# Side-chain replacements in a nanobody against an Arm DNA-binding domain

The site considered here combines greasy and polar chemistry in a small area. Aliphatic and aromatic side chains from a helix and neighbouring strands lie among lysines, an arginine and polar loops. A binder has to cover the hydrophobic surface without stranding charges or hydrogen-bonding groups. The target is an Arm DNA-binding domain-containing protein from Flavobacteriaceae, possibly one domain of a longer chain, and the binder is a 121-residue nanobody.

Target sequence: MTIMRTSNTFSVLFWVDPKREVNHHVMIYARITVNQKRVLVSLKQKISIDLWDFQKRRAKGSSTKAKQINHYLDSVKARFFHCYQELTSKGKKLQES

Starting nanobody: QVQLVETGGGSVQAGDSLTLSCAASERIDRPLVIGWYRQVPGKEREPVAALIPALNIPNYADSVEGRFTISRDNAKNTMYLRMSSLKPEDTAVYYCAAIVITRSGGLNEYWGQGTQVTVSS

Here is the predicted structure of the unmutated complex.
Amino acid sequence: MTIMRTSNTFSVLFWVDPKREVNHHVMIYARITVNQKRVLVSLKQKISIDLWDFQKRRAKGSSTKAKQINHYLDSVKARFFHCYQELTSKGKKLQES
Amino acid sequence: QVQLVETGGGSVQAGDSLTLSCAASERIDRPLVIGWYRQVPGKEREPVAALIPALNIPNYADSVEGRFTISRDNAKNTMYLRMSSLKPEDTAVYYCAAIVITRSGGLNEYWGQGTQVTVSS
Repeated sequence: MTIMRTSNTFSVLFWVDPKREVNHHVMIYARITVNQKRVLVSLKQKISIDLWDFQKRRAKGSSTKAKQINHYLDSVKARFFHCYQELTSKGKKLQES
Repeated sequence: QVQLVETGGGSVQAGDSLTLSCAASERIDRPLVIGWYRQVPGKEREPVAALIPALNIPNYADSVEGRFTISRDNAKNTMYLRMSSLKPEDTAVYYCAAIVITRSGGLNEYWGQGTQVTVSS
């Protein structure tokens, strides 16, 4: 899926906090940025810290587990983008205040 | 201007249950995030439970998974947090919040004033 670039004010990035590691696993978070304001949400997905690619912000390699996680991350990004587009351009009729 | 009002806080014993309510002054259609945060003095406010329409699954902090349940009654514009098996570590001020993308593409955050939950051993 290709995310259309409608504005540089909306983005979704994934990251982990190494300082919150438990049993060698970290929770994956989504950081949503809108007009330089950031919202952090926890995904219900943990990953081994060794499997996380800190540069690419996704799972390393091509194992079945890595592909499953990365597919999930891609679907999350697409869902947030769809939500943003519905609310700003096509999901509601705009009226003068 | 959306206003959020929390009710249901109080003092209870460890192991007890409480249900918090968050009433909104008007309907919030398709928020980016709607849910509960909590704050202990001297610490940053942390997410507890959220409904995130894009994800279709309730989102819980690890520390409350299996003990807390978030729900919403759209007819009453009210969100709930059912807290069971409460622990002293759950003691905090609980805030409800709605984070909404505006029609102009901006982001508004609406926060309640908070309700205290105190859990004694």

Every structure and outcome below comes from prediction, and none from experiment. Residues are numbered sequentially along each chain, without an antibody numbering scheme.

In the starting model, the nanobody's CDR2 lies against target V41, V76, R79 and F80, while CDR3 meets target V34, K37, V39, Y84 and L87. CDR1 reaches target I32, F80 and L87, and framework carboxylates pair with target K44 and K46. All replacements are in the nanobody. Each design is compared with its parent, the best design up to that point, and its replacements are carried forward only if it improves on that parent.

## CDR3 and its neighbouring loops

Design 1 makes the replacement G105A in CDR3, and the predicted effect is neutral. The glycine only grazes target V34, N35, Y84 and T88, whereas the alanine rests against target N8 and forms a backbone hydrogen bond to N35. In CDR2, L55 gains contact with target L43, and the backbone bond to target K44 passes from P58 to Y60. A methyl group appears to fit here without any net benefit.

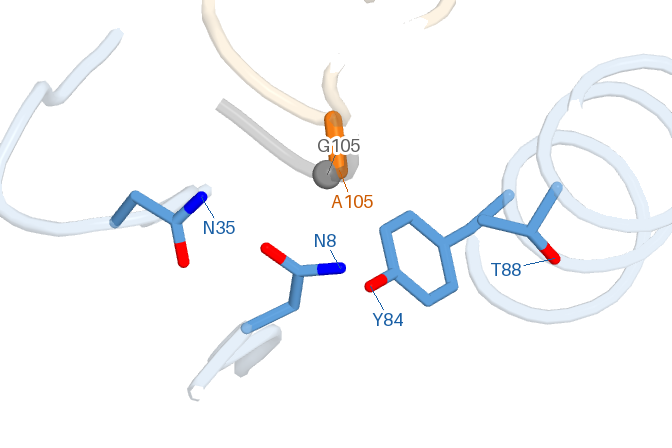
G105A beside target N8, N35, Y84 and T88, with the old side chain in gray, the new one in orange and target residues in blue. These views use one predicted model apiece and draw its polar contacts as dashes; some don't hold up in repeat predictions, and the text doesn't count them.

Design 2 combines I101Q, G105M and L107W in CDR3, with a strongly negative predicted effect. No reliable complex emerges. In the parent, I101 lies against target Y84 and L87, and L107 against target V34 and K37. Glutamine brings a polar amide to a greasy contact while methionine and tryptophan add bulk, so any of the three could be responsible.

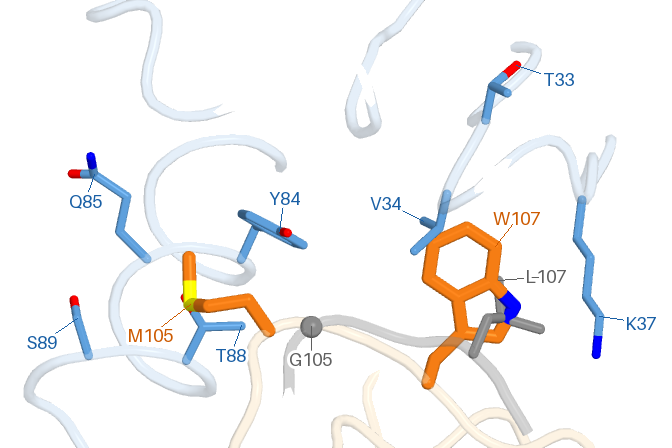
L107W and G105M overlaid on the parent's pose, near target V34, K37, Y84 and T88.

The predicted effect of I99T, in design 3, is negligible. The CDR3 isoleucine sits on target V39, which the smaller, more polar threonine scarcely reaches. Elsewhere, L55 gains target L43 and framework D62 switches its salt bridge from target K46 to K44. Either the V39 contact contributes little or these adjustments offset its weakening.

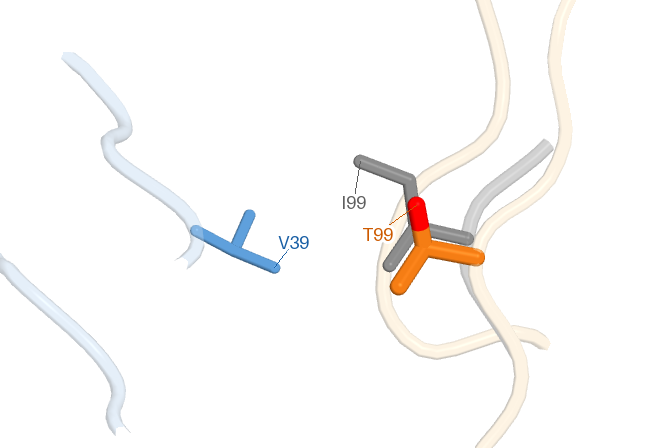
I99T beside target V39.

Design 4 carries R30T, A54P and I101L, one in each CDR, and the predicted effect is strongly negative. All three original residues touch the target helix: R30 at L87, A54 at R79 and F80, and I101 at Y84 and L87. Threonine shortens the reach of CDR1, proline constrains CDR2 and leucine reshapes a CDR3 contact. The binder has no dependable placement, leaving these effects unresolved.

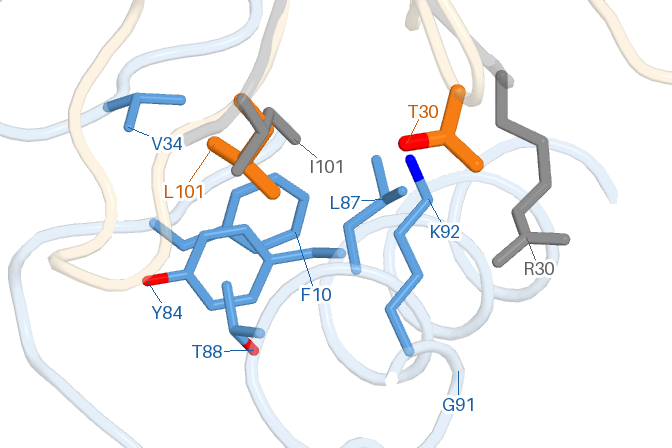
I101L and R30T superposed on the parent's pose, with target F10, V34, Y84 and L87.

For design 5, with R30P, G106E and L107V, the predicted effect is again large and negative. The pose is too uncertain for new contacts to be read. The replacements remove the long side chain that meets target L87, put a charge near target V34 and N35, and shorten the residue covering V34 and K37. Their individual costs are unknown.

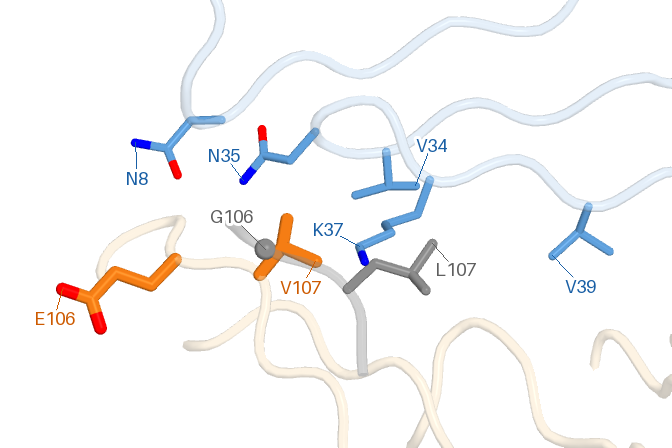
L107V and G106E near target N8, V34, N35, K37 and V39.

## CDR1 and the contacts with the target strands

Design 6 introduces D29T in CDR1, and the predicted effect is positive. Neither residue makes a consistent contact with the target, but other binder residues gain some: V33 with target V41, framework P47 with target Y29, and A54 with target C83. Exchanging a carboxylate for a neutral, branched side chain may change how the loop settles, although the contacts reveal no direct cause. This design becomes the parent.

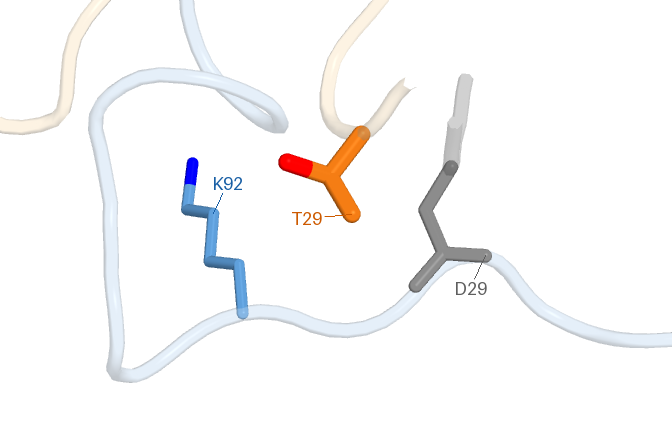
D29T with target K92.

Design 7 adds V33I, A54V and G105A, for a strongly negative predicted effect and no trustworthy pose. In the parent, V33 touches target V41, A54 meets target R79, F80 and C83, and the G105 backbone bonds to target Y84. Each replacement enlarges a residue already in contact, so crowding is plausible, but this design cannot locate it.

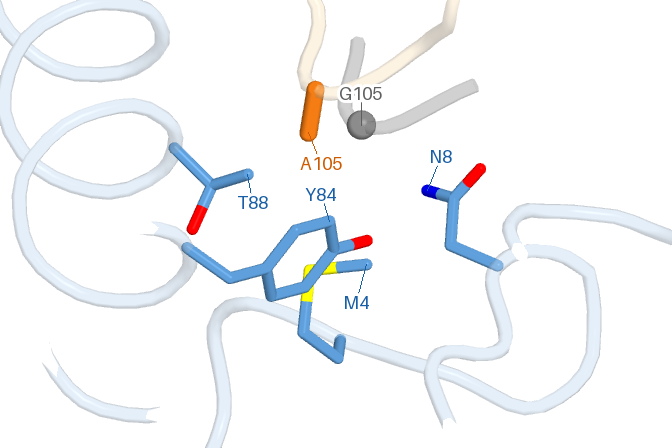
G105A near target M4, N8, Y84 and T88.

A large negative predicted effect also follows from I52N, G105P and L107Y in design 8. The complex is left undefined. Asparagine puts a polar group where CDR2 covers target V41 and F80, proline restricts a backbone that bonds to target Y84, and tyrosine brings a large ring to target V34 and K37. None can be singled out.

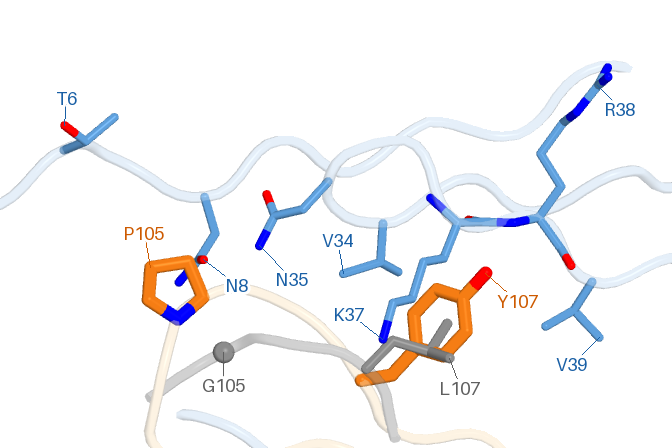
G105P and L107Y laid over the parent's pose, with target N8, V34, N35, K37 and V39.

Design 9 carries V33I alone, and its predicted effect is strongly negative. The parent's valine lies against target V41, but with one more carbon the nanobody no longer docks convincingly. Space against this strand is probably tight. This replacement would be enough to account for the result of design 7.

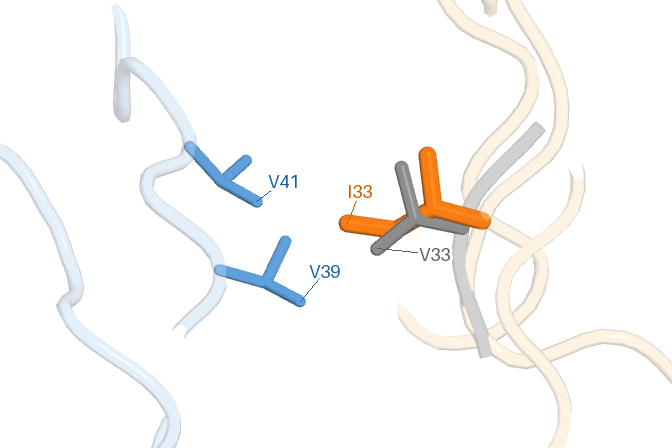
V33I beside target V39 and V41.

In design 10, L107V has a negative predicted effect. Valine still touches target V34 and K37, but the backbone hydrogen bond to K37 is lost. A shorter side chain that branches next to the backbone may seat this part of CDR3 less well than leucine does.

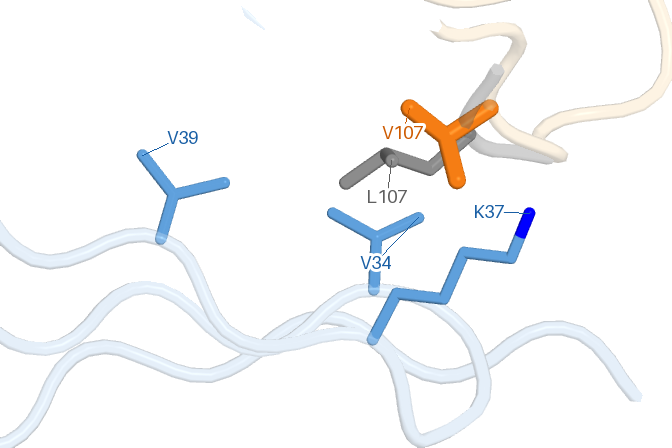
L107V against target V34, K37 and V39.

## The helical face and the adjoining strand and loop

Design 11 isolates I101L, with a strongly negative predicted effect. Isoleucine rests on target Y84 and L87, whereas its isomer yields no credible pose. Size and hydrophobicity are essentially unchanged, which points to shape: branching at the beta carbon may fit the helix surface or help hold CDR3 in position. This replacement alone could explain design 4.

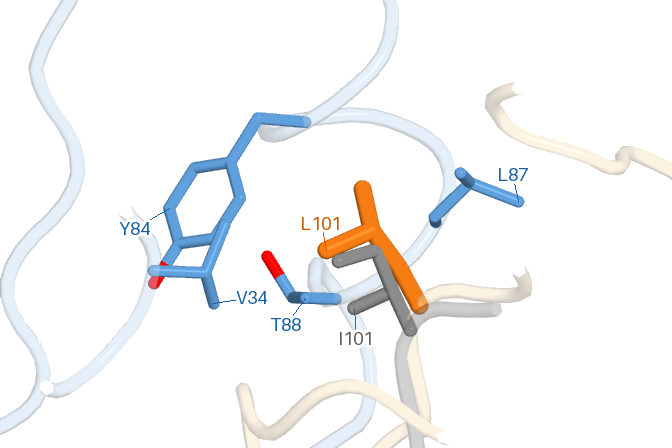
I101L among target V34, Y84, L87 and T88.

Design 12 brings together A54V, G106Q and N108L, and the predicted effect is negative. V54 keeps alanine's contacts with target R79, F80 and C83. Q106 only brushes target V34 and N35, and position 108 stays clear of the target. The G105 backbone gains a bond to target N35, but V33, Y37 and P47 lose their contacts with target V41, L40 and Y29, respectively. Those losses may matter, though they cannot be traced to one replacement.

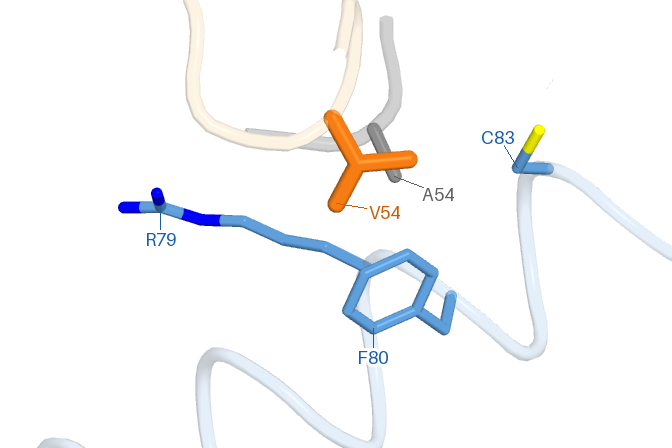
A54V against target R79, F80 and C83.

The predicted effect of N59Y, in design 13, is large and negative. This CDR2 asparagine hydrogen-bonds to the backbone of target S42, and with tyrosine the binder's position becomes uncertain. A short amide suits an exposed strand backbone, whereas the much longer phenol is unlikely to reproduce that geometry.

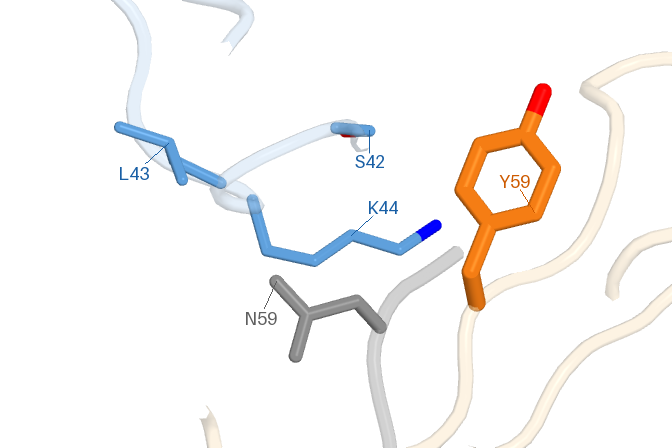
N59Y near target S42, L43 and K44.

Design 14 makes the CDR2 replacement L55G, which is predicted to have a strongly negative effect. Leucine covers target V76 and F80, and without it no well-defined complex forms in the model. Glycine both removes hydrophobic surface and loosens the loop, and either could contribute.

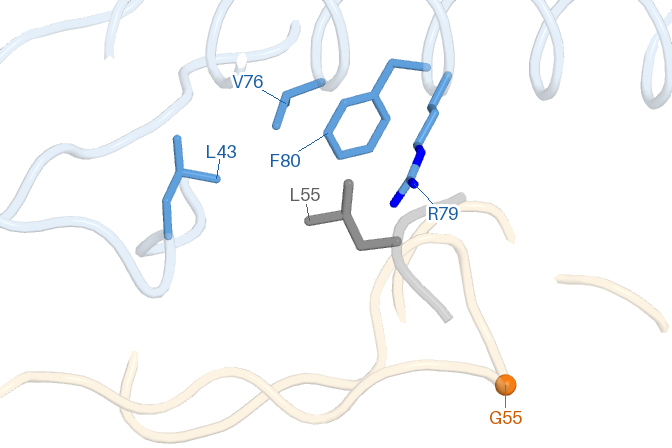
L55G placed on the parent's pose, with target L43, V76, R79 and F80.

With I101M, design 15 shows a strongly negative predicted effect. Methionine is hydrophobic but unbranched and flexible, and it gives no reliable pose in place of isoleucine's contact with target Y84 and L87. Together with the leucine result, this suggests that hydrophobicity alone is insufficient at position 101.

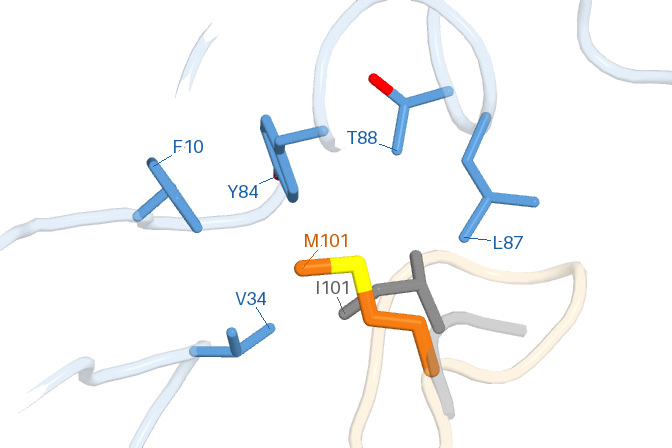
I101M among target F10, V34, Y84, L87 and T88.

## CDR2 and the CDR3 turn

Design 16 combines P58T, S104G and N108L, and the predicted effect is positive. In CDR2, P58 hardly touches target K44, while T58 forms a backbone hydrogen bond to it. In CDR3, G104 retains serine's backbone bond to target N8, and L108 makes no regular contact. R30 gains a salt bridge with target E86, and I57 settles on target L43. Meanwhile V33 loses target V41, and framework Y37 and E46 lose their bonds to target L40 and R20. Removing proline may let CDR2 approach the target loop more closely, but the credit cannot be divided. All three replacements pass into the new parent.

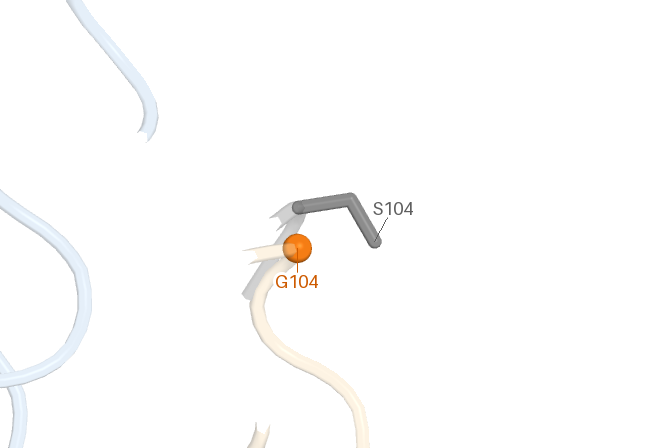
S104G, with no target residue near enough to be drawn.

Design 17, with N59E, I99V and R103I, has a strongly negative predicted effect. E59 still touches target S42 but loses the hydrogen bond to its backbone. V99 keeps contact with target V39, and I103 meets target G91 where arginine had skimmed L87 and T88. The G104 backbone bond to target N8 also disappears. Unlike asparagine, glutamate cannot donate a side-chain hydrogen bond, which makes N59E a plausible but unproven cause.

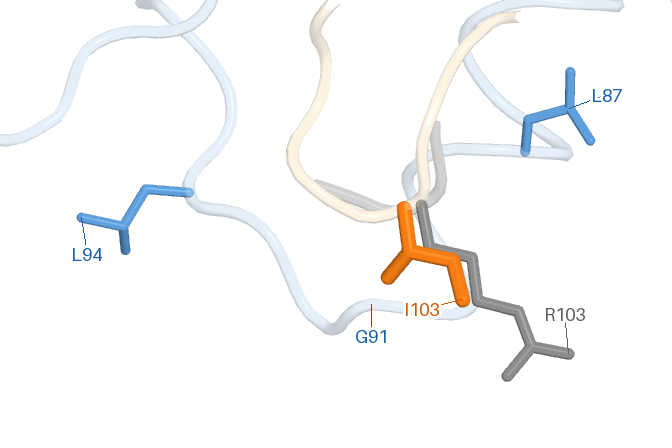
R103I near target L87, G91 and L94.

Design 18 makes A54V by itself, and the predicted effect is positive. In this parent, alanine touches only target F80, while valine also reaches R79 and C83. The added methyl groups appear to fill space along the helix, outweighing the loss of contacts between R30 and target L87 and between L32 and target I32. A54V is carried forward. Its earlier appearances, in designs 7 and 12, involved other replacements and a different parent, either of which could have masked a benefit.

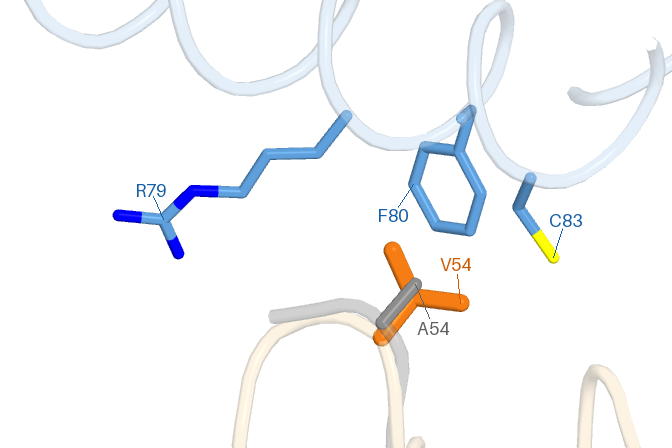
A54V beside target R79, F80 and C83.

Design 19 introduces G106E, with essentially no predicted effect. Glycine lightly touches target V34 and N35, and glutamate adds a hydrogen bond to N35. However, the G105 backbone loses its bond to target Y84, and I101 trades target L87 for V34, while N59 gains target K44. The gains and losses appear to cancel, and the parent stands.

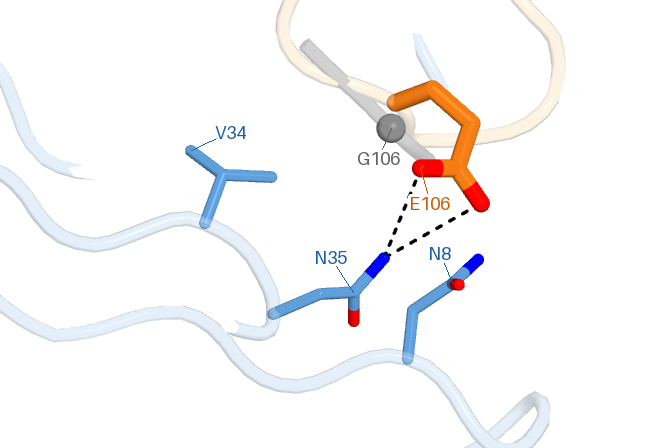
G106E near target N8, V34 and N35.

## What the target asks of a binder

The best design overall is design 18, which carries D29T, A54V, P58T, S104G and N108L. It is predicted to be a large improvement on the starting nanobody, although its modelled interface is only moderately certain.

Final nanobody: QVQLVETGGGSVQAGDSLTLSCAASERITRPLVIGWYRQVPGKEREPVAALIPVLNITNYADSVEGRFTISRDNAKNTMYLRMSSLKPEDTAVYYCAAIVITRGGGLLEYWGQGTQVTVSS

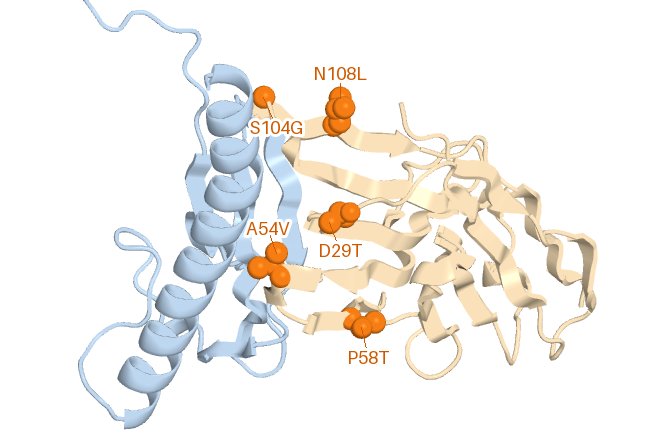
The final complex, with the target in pale blue, the binder in pale orange and side chains that differ from the start as orange spheres.

The predictions favor closely fitted aliphatic side chains over the target's hydrophobic surface. Binder L32, I52, V54 and L55 surround target F80, with valine preferred to alanine at 54 in the final background and leucine needed in place of glycine at 55. In CDR3, they favor isoleucine at 101 against target Y84 and L87, and leucine at 107 against target V34 and K37. Position 99, over target V39, is more forgiving and accepts threonine.

Around this core, the models favor asparagine at 59 for the backbone of target S42. The best design also uses the backbones of G104 and G105 to bond to target N8, N35 and Y84, and pairs R30 and E65 with target E86 and K44, though no design isolates the value of those salt bridges. Threonine is preferred to aspartate at 29, apparently through an indirect effect.

The predictions argue against extra bulk at 33, an aromatic ring at 59, removal of the side chain at 55 and shortening at 107. At 101, even leucine and methionine are poor substitutes. New hydrogen bonds from positions 105 and 106 bring no net predicted gain, so an added contact is best judged alongside whatever it displaces.